# Edits to a nanobody against a Bacillus DUF2314 domain-containing protein

The target is a DUF2314 domain-containing protein from Bacillus.

Target sequence: MTWYLDNVYELNKEAPYTFYLPSSEVLEKLKVGDLVKLIFVSKNEEEDGFNGERMWVEIIERNEKKFVGELSNEPYRLDLKIGDKISFGMENICGARRSRVSNAGA

Starting nanobody sequence: QVQLVESGGGLVQSGDSLRLSCTASGRSISGFVMGWYRQAPGKRRELVADIHGNGRKNYADSVKGRFTISRDNTKDTVYLQMNSLKPEDTAVYYCNAYWRAEGKNYWGKGTQVTVSS

Computed backbone of the complex, before any changes:
């Protein structure tokens, strides 16, 4: 099943009072181990039209504004599984959850 | 609520042209992917064409070069220009609107297109 990642900058531009972006500060600080939420868009094979699934991806690589991550939750309709590699950019991130990277002490 | 009303269907001869219209009410279509689907008797409904907010268009292989999708956001209307119609184009044509911000699909009731040989 084919899919693509939606562009959250376009969504924010079209719905500025209902669709919010992560702050620039959050995006600048994203690193390996952080979780990001992406919107996976695909065609609905049974009812036609489109589906959009919001799924979490753990960042495993970052090069400036481009990322590779691993899928962290199981999708409803897509032929993807936890651990699958996902390439994405800043324009695809609709949410973020930072990992606990500070040393809790020894 | 978004309501979609199709118009422009009818009975035509092979080789003729028709223009379908779909007018949306309830919200502006600017945030939607608009599309046309069709369903022939005894067959599964299939995509004919869609048009994204940025103007990107997709067509089924069977209609490429003959059909053209377009949109007029100021009138909340999407069009399907169907040229060089063939009997195999006979179907009920449905308008679809996918609201990306909410992940919701809306469908019209359909309009019949019949192409006689």
């Amino acid at each position: 099943m084919t899919w693509y990642l939606d562009n959250v900058y376009e969504l924010n531009k079209e719905a500025p009072y209902t669709f919010y972006l992560p702050s620039s500060e959050v995006l600048e600080k994203l690193k390996v181990g952080d979780l990001v939420k992406l919107i996976f868009v695909s065609k609905n094979e049974e009812e036609d039209g489109f589906n959009g699934e919001r799924m979490w991806v753990e960042i495993i690589e970052r090069n400036e504004k481009k990322f590779v991550g691993e899928l962290s939750n199981e999708p409803y309709r897509l032929d993807l599984k936890i651990g699958d590699k996902i390439s994405f950019g800043m324009e695809n991130i609709c949410g973020a959850r930072r990992s606990r990277v500070s040393n809790a002490g020894a | 609520q978004v309501q979609l009303v199709e118009s422009g269907g009818g009975l035509v001869q092979s080789g003729d042209s028709l223009r379908l219209s779909c007018t949306a009410s309830g919200r502006s279509i600017s945030g939607f992917v608009m599309g046309w689907y069709r369903q022939a008797p005894g067959k599964r409904r299939e995509l004919v064409a869609d048009i994204h907010g940025n103007g990107r268009k997709n067509y089924a292989d069977s209609v490429k070069g003959r059909f053209t999708i377009s949109r007029d956001n100021t009138k909340d209307t999407v069009y399907l220009q169907m040229n060089s119609l063939k009997p195999e184009d006979t179907a009920v044509y449905y308008c679809n609107a996918y609201w990306r911000a909410e992940g919701k699909n809306y469908w019209g009731k359909g309009t019949q297109v019949t192409v006689s040989s």

Every verdict on binding comes from a predicted score for a modelled interface, so neither structures nor outcomes are measured.

1. The first round makes G103F in CDR3, and the variant ranks better than the starting design. Glycine has no steady contact with the target, whereas phenylalanine lies against target I39, G52 and R54. The ring probably helps by covering surface that glycine cannot reach. This variant becomes the parent sequence, the design on which further edits are made and against which they are judged.

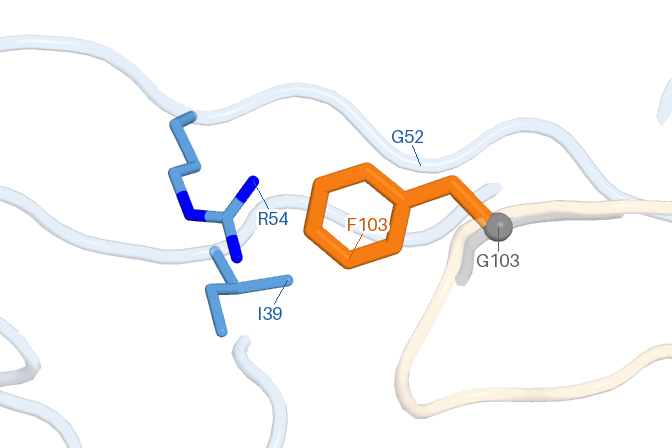
G103F beside target I39, G52 and R54, with the old side chain in gray, the new one in orange and target residues in blue. The close-ups each come from a single predicted structure, whose polar contacts are dashed; only those that persist from model to model count as bonds in the text.

2. G31K, in CDR1, scores far below the parent sequence and is discarded. G31 only grazes target E14. A lysine might be expected to pair with that glutamate, but the variant cannot be placed reliably on the target, so the contacts leave the loss unexplained.

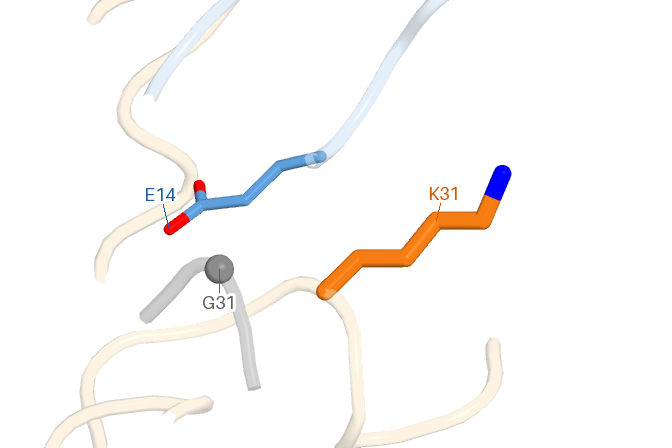
G31K shown with target E14.

3. Together, S30K in CDR1 and N105F in CDR3 rank far worse, and neither is kept. In the parent sequence, S30 brushes target E14, while N105 rests on target G49 and hydrogen-bonds to the backbone of target F50. A phenylalanine side chain cannot make that bond, but the variant's pose is uncertain and either edit could be responsible.

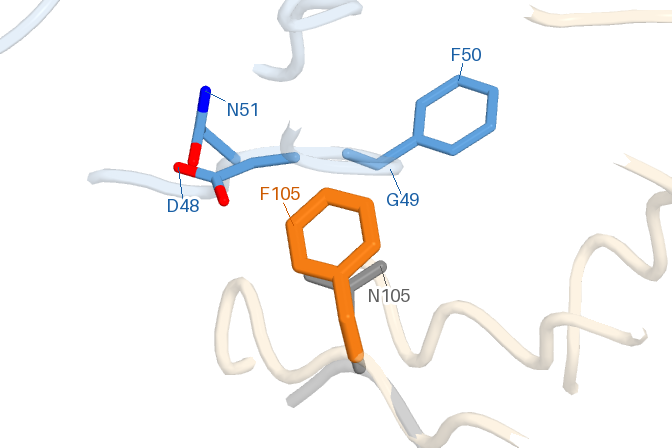
N105F, with the variant laid onto the parent sequence's pose, beside target D48, G49, F50 and N51.

4. This round combines N58D in CDR2 with Y98S and A101R in CDR3, and is predicted to destabilize the complex greatly. Beforehand, N58 has no steady contact, Y98 packs against target F50 and hydrogen-bonds to the target G52 backbone, and A101 lightly touches target L11, A15 and R54. Removing a ring or bringing a positive charge near target R54 could each be costly, but no dependable pose emerges. The parent sequence stands.

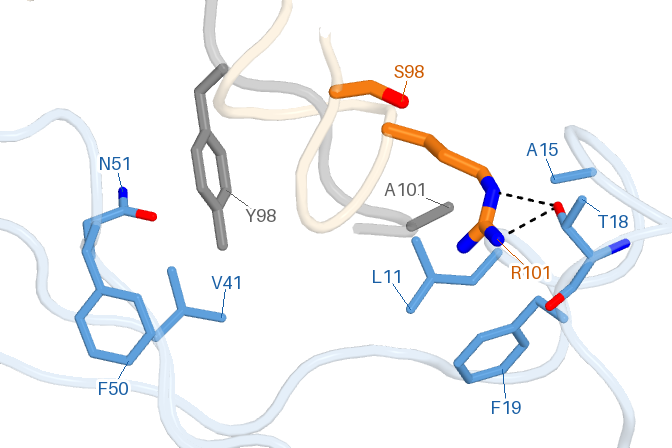
A101R and Y98S among target L11, A15, T18, F19, V41, F50 and N51.

5. With F103Y, the design scores far below the parent sequence. The edit adds only a hydroxyl to the ring that meets target I39, G52 and R54, yet the model no longer finds a convincing placement. One possibility is that the hydroxyl would be buried without a partner. Phenylalanine stays.

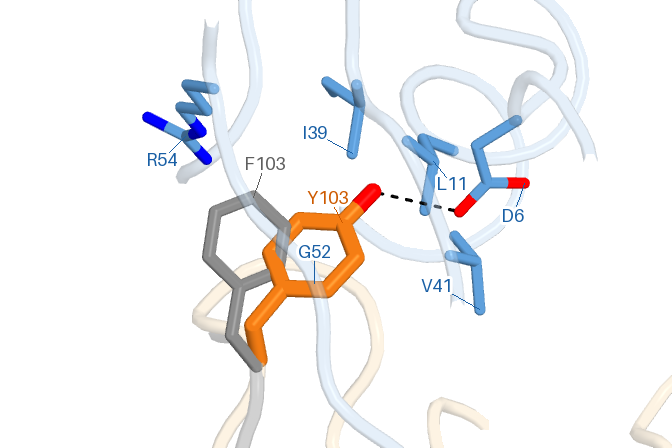
F103Y with target D6, L11, I39, V41, G52 and R54.

6. The CDR3 edit A101I is predicted to stabilize the complex. Where alanine only skims target L11, A15 and R54, isoleucine packs against target L11, A15 and F19, and binder F103 gains contact with target E53. The larger aliphatic side chain appears to suit a hydrophobic patch that alanine leaves mostly uncovered. A101I joins the parent sequence.

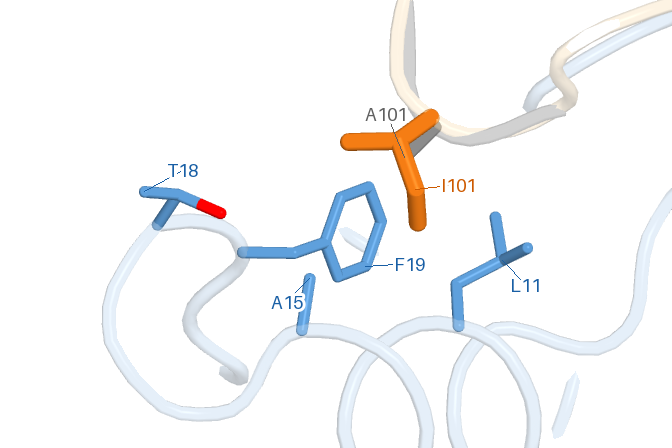
A101I beside target L11, A15, T18 and F19.

7. F103R ranks about level with the parent sequence. Arginine keeps the contacts with target G52 and R54, loses those with target I39 and E53, and puts its charge close to the like charge of target R54. Its long chain and flat guanidinium group may substitute for enough of the ring's packing to offset these costs. The edit is not adopted.

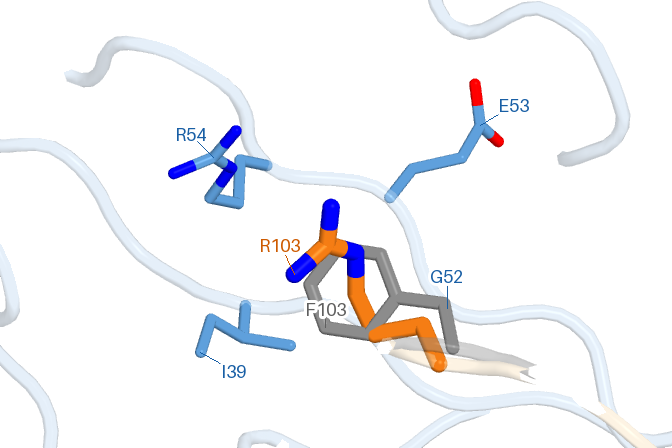
F103R with target I39, G52, E53 and R54.

8. In CDR1, S30L ranks far worse and is dropped. Serine in the current parent sequence hydrogen-bonds to target E14, which leucine hardly reaches, and binder H52 also loses contact with target Y4. Binder R100 gains a salt bridge to target E14 and the I101 backbone a hydrogen bond to target R54, but these do not compensate. A small hydrogen-bond donor seems the better neighbor for this carboxylate.

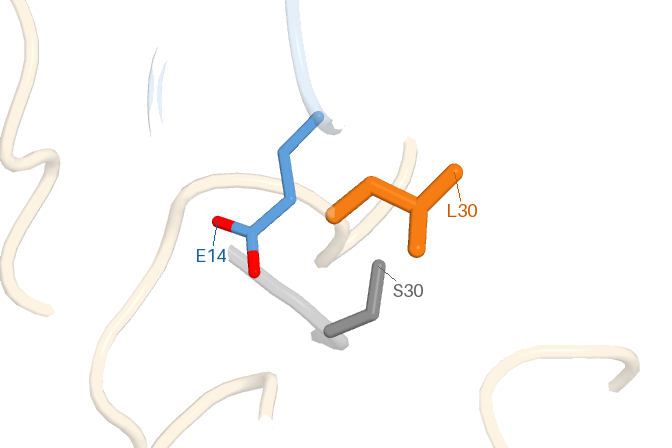
S30L shown with target E14.

9. N105P is predicted to destabilize the complex severely, so asparagine is retained. Proline gives up the packing on target G49 and the bond to the target F50 backbone, leaving a faint contact with target D48. Nearby, framework Y37 trades its target D48 contact and G49 backbone bond for packing on G49, and binder S30 loses its bond to target E14. Despite new contacts, including a salt bridge from binder R44 to target E46, the result suggests that hydrogen bonds to this stretch of target backbone matter.

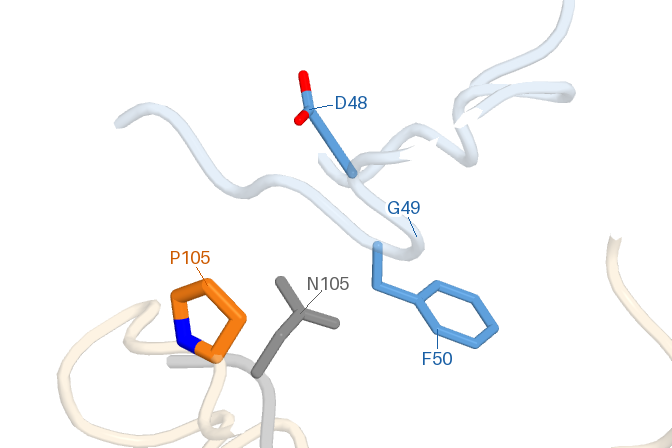
N105P beside target D48, G49 and F50.

10. Pairing N58D in CDR2 with R100P in CDR3 gives a score far below the parent sequence, and both are rejected. N58 only grazes target K43, whereas R100 forms salt bridges with target D6 and E10 and leans on target L11. Proline removes that charge and constrains the loop, making it the likelier cause, although the edits are not separated and the variant has no reliable pose.

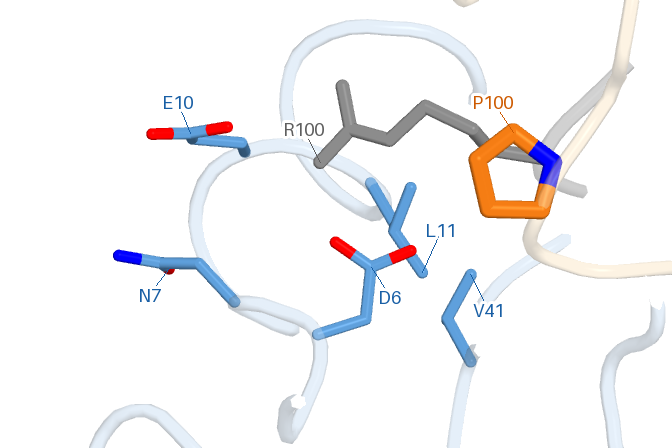
R100P, with the variant laid onto the parent sequence's pose, beside target D6, N7, E10, L11 and V41.

11. F103V ranks far worse. Of the ring's contacts with target I39, G52, E53 and R54, valine keeps only G52, probably because it is too short to span the patch. Elsewhere, binder S30 and Y37 lose their hydrogen bonds, while gains such as binder Y98 meeting target V41 fail to make up the difference. The parent sequence is unchanged.

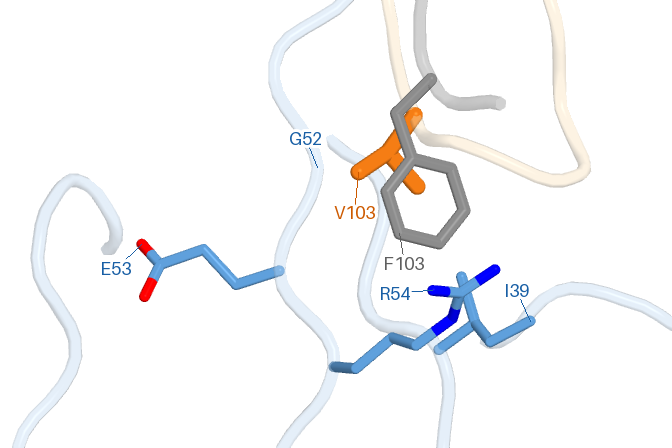
F103V with target I39, G52, E53 and R54.

12. This round edits every CDR, through G31L, H52R and Y98F, and scores above the parent sequence. L31 replaces glycine's backbone hydrogen bond to target E14 with packing on target L11, E14 and A15, as binder I101 withdraws from L11 and A15. R52 keeps histidine's contact with target Y4 but not with target F50, which binder D50 now meets. F98 loses the hydrogen bond to the target G52 backbone and lies against target V41, F50 and N51. Broader nonpolar packing may explain the gain, though no single edit can be credited, and all three are carried forward.

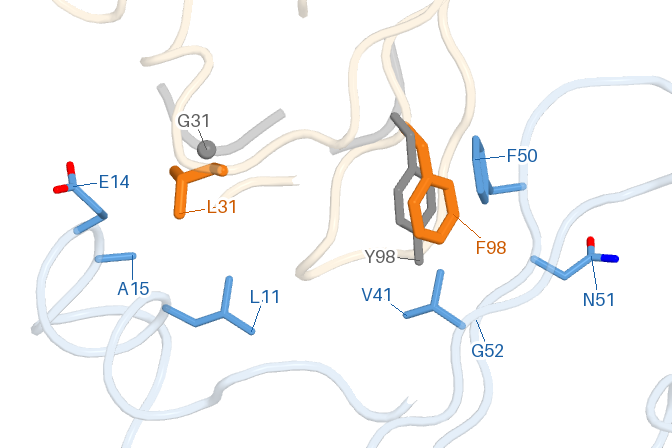
Y98F and G31L among target L11, E14, A15, V41, F50, N51 and G52.

13. R56I in CDR2 and W99D in CDR3 jointly rank better, and both enter the parent sequence. Neither position has a steady target contact before or after. Binder I101 regains target L11 and Y37 stops packing on target G49, but the contacts do not explain the result. An indirect effect on loop shape or charge is possible.

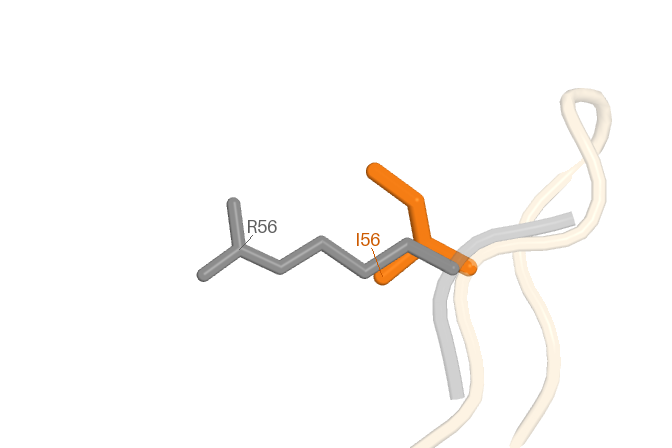
R56I, with no target residue close enough to be drawn.

14. The reversion F103G scores far below the parent sequence and is set aside. Packing from this position on target I39, G52, E53 and R54 disappears, and framework R45 loses its bond to the target E47 backbone, although binder L47 picks up target K43. The side chain introduced in the first round evidently still matters after the intervening edits.

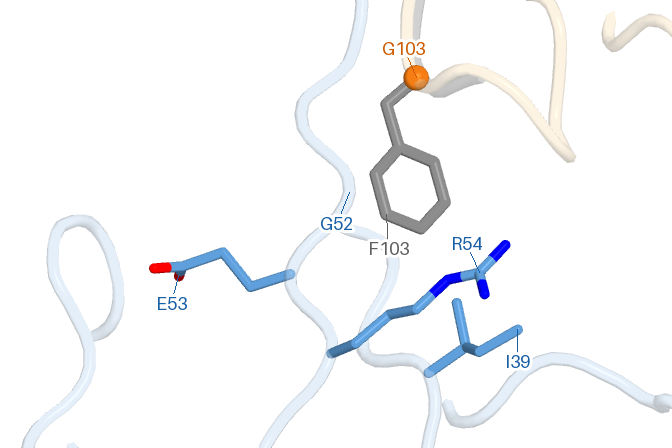
F103G with target I39, G52, E53 and R54.

15. F103N is predicted to destabilize the complex. Asparagine hydrogen-bonds to target N51 and the target G52 backbone and still packs on G52, but it loses target I39, E53 and R54. Some framework contacts also shift. The new polar bonds appear to recover only part of what the ring supplies, and F103 remains.

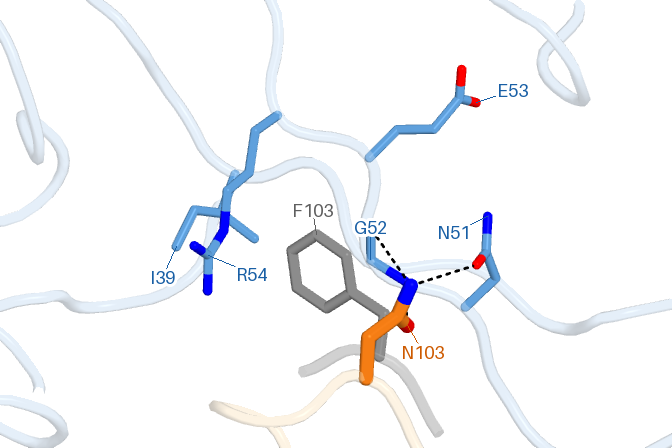
F103N with target I39, N51, G52, E53 and R54.

16. A variant carrying R52H and G53L in CDR2 and R100N in CDR3 ranks far worse and is not kept. In the parent sequence, R52 lies against target Y4, G53 brushes target E10, and R100 pairs with target D6 and E10. Neutral asparagine cannot form those salt bridges, which may be why the pose becomes uncertain, though the CDR2 edits could contribute.

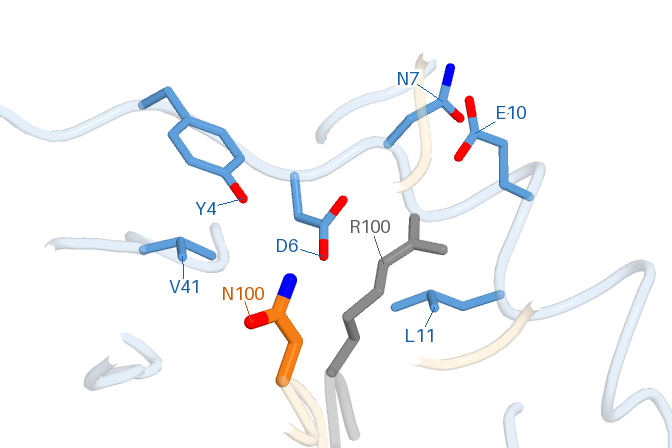
R100N, with the variant laid onto the parent sequence's pose, beside target Y4, D6, N7, E10, L11 and V41.

17. L31M with R100T scores far below the parent sequence, which stays as it is. The variant lacks a trustworthy pose. Methionine could plausibly imitate leucine on target L11, E14 and A15, whereas threonine has neither the reach nor the charge to replace arginine at target D6 and E10. Suspicion again falls on the loss of R100, without isolating it.

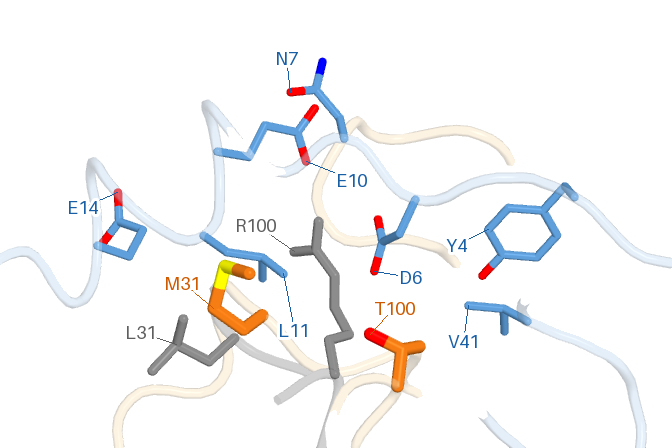
R100T and L31M, with the variant laid onto the parent sequence's pose, beside target Y4, D6, N7, E10, L11, E14 and V41.

18. Combining R52L and N54Y in CDR2 with F103K is predicted to destabilize the complex greatly. L52 still meets target Y4, and Y54 packs on target E10, which asparagine only grazes. K103, however, keeps only target G52 of the ring's partners and brings a positive charge near target R54. Binder S30 and R45 also lose contacts. Lysine lacks arginine's flat end group and may replace the ring less well, but the edits cannot be disentangled, and none is kept.

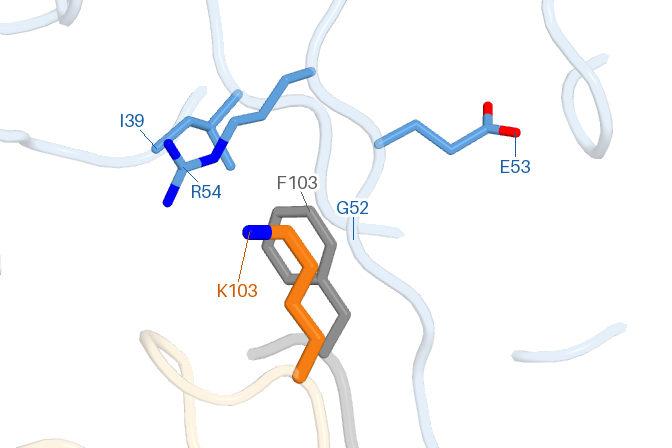
F103K with target I39, G52, E53 and R54.

The best design overall is that of round 13, which carries G31L, H52R, R56I, Y98F, W99D, A101I and G103F. It ranks far better than the start, and its interface is predicted with confidence.

Final nanobody sequence: QVQLVESGGGLVQSGDSLRLSCTASGRSISLFVMGWYRQAPGKRRELVADIRGNGIKNYADSVKGRFTISRDNTKDTVYLQMNSLKPEDTAVYYCNAFDRIEFKNYWGKGTQVTVSS

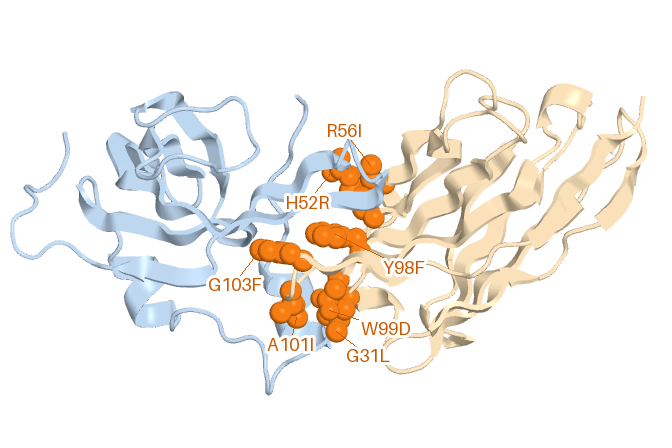
The whole final complex, with the target in pale blue, the binder in pale orange and side chains that differ from the start as orange spheres.

The predictions favor a binder whose CDR3 combines hydrophobic packing with a few polar anchors. The clearest evidence supports phenylalanine at 103, spanning target I39, G52, E53 and R54, and isoleucine at 101, against target L11 and F19. Single edits also support keeping the hydrogen-bonding S30, at target E14, and N105, at the target F50 backbone. A long positive side chain at 100 appears to suit target D6 and E10, although R100 is only ever replaced alongside other edits.

The nonpolar L31, on target L11, E14 and A15, and F98, on target F50 and N51, are favored as a group with R52, which lies on target Y4. Unedited residues complete the modelled interface: binder V33 and D50 meet target F50, while framework Y37, R45 and W107 gather around target D48, with R45 supplying a salt bridge.

The predictions disfavor lysine at 31, leucine at 30, proline at 105 and every tested combination that removes R100. At 103 they disfavor glycine, valine, asparagine and even tyrosine, and only arginine, among the replacements tried, keeps pace with phenylalanine.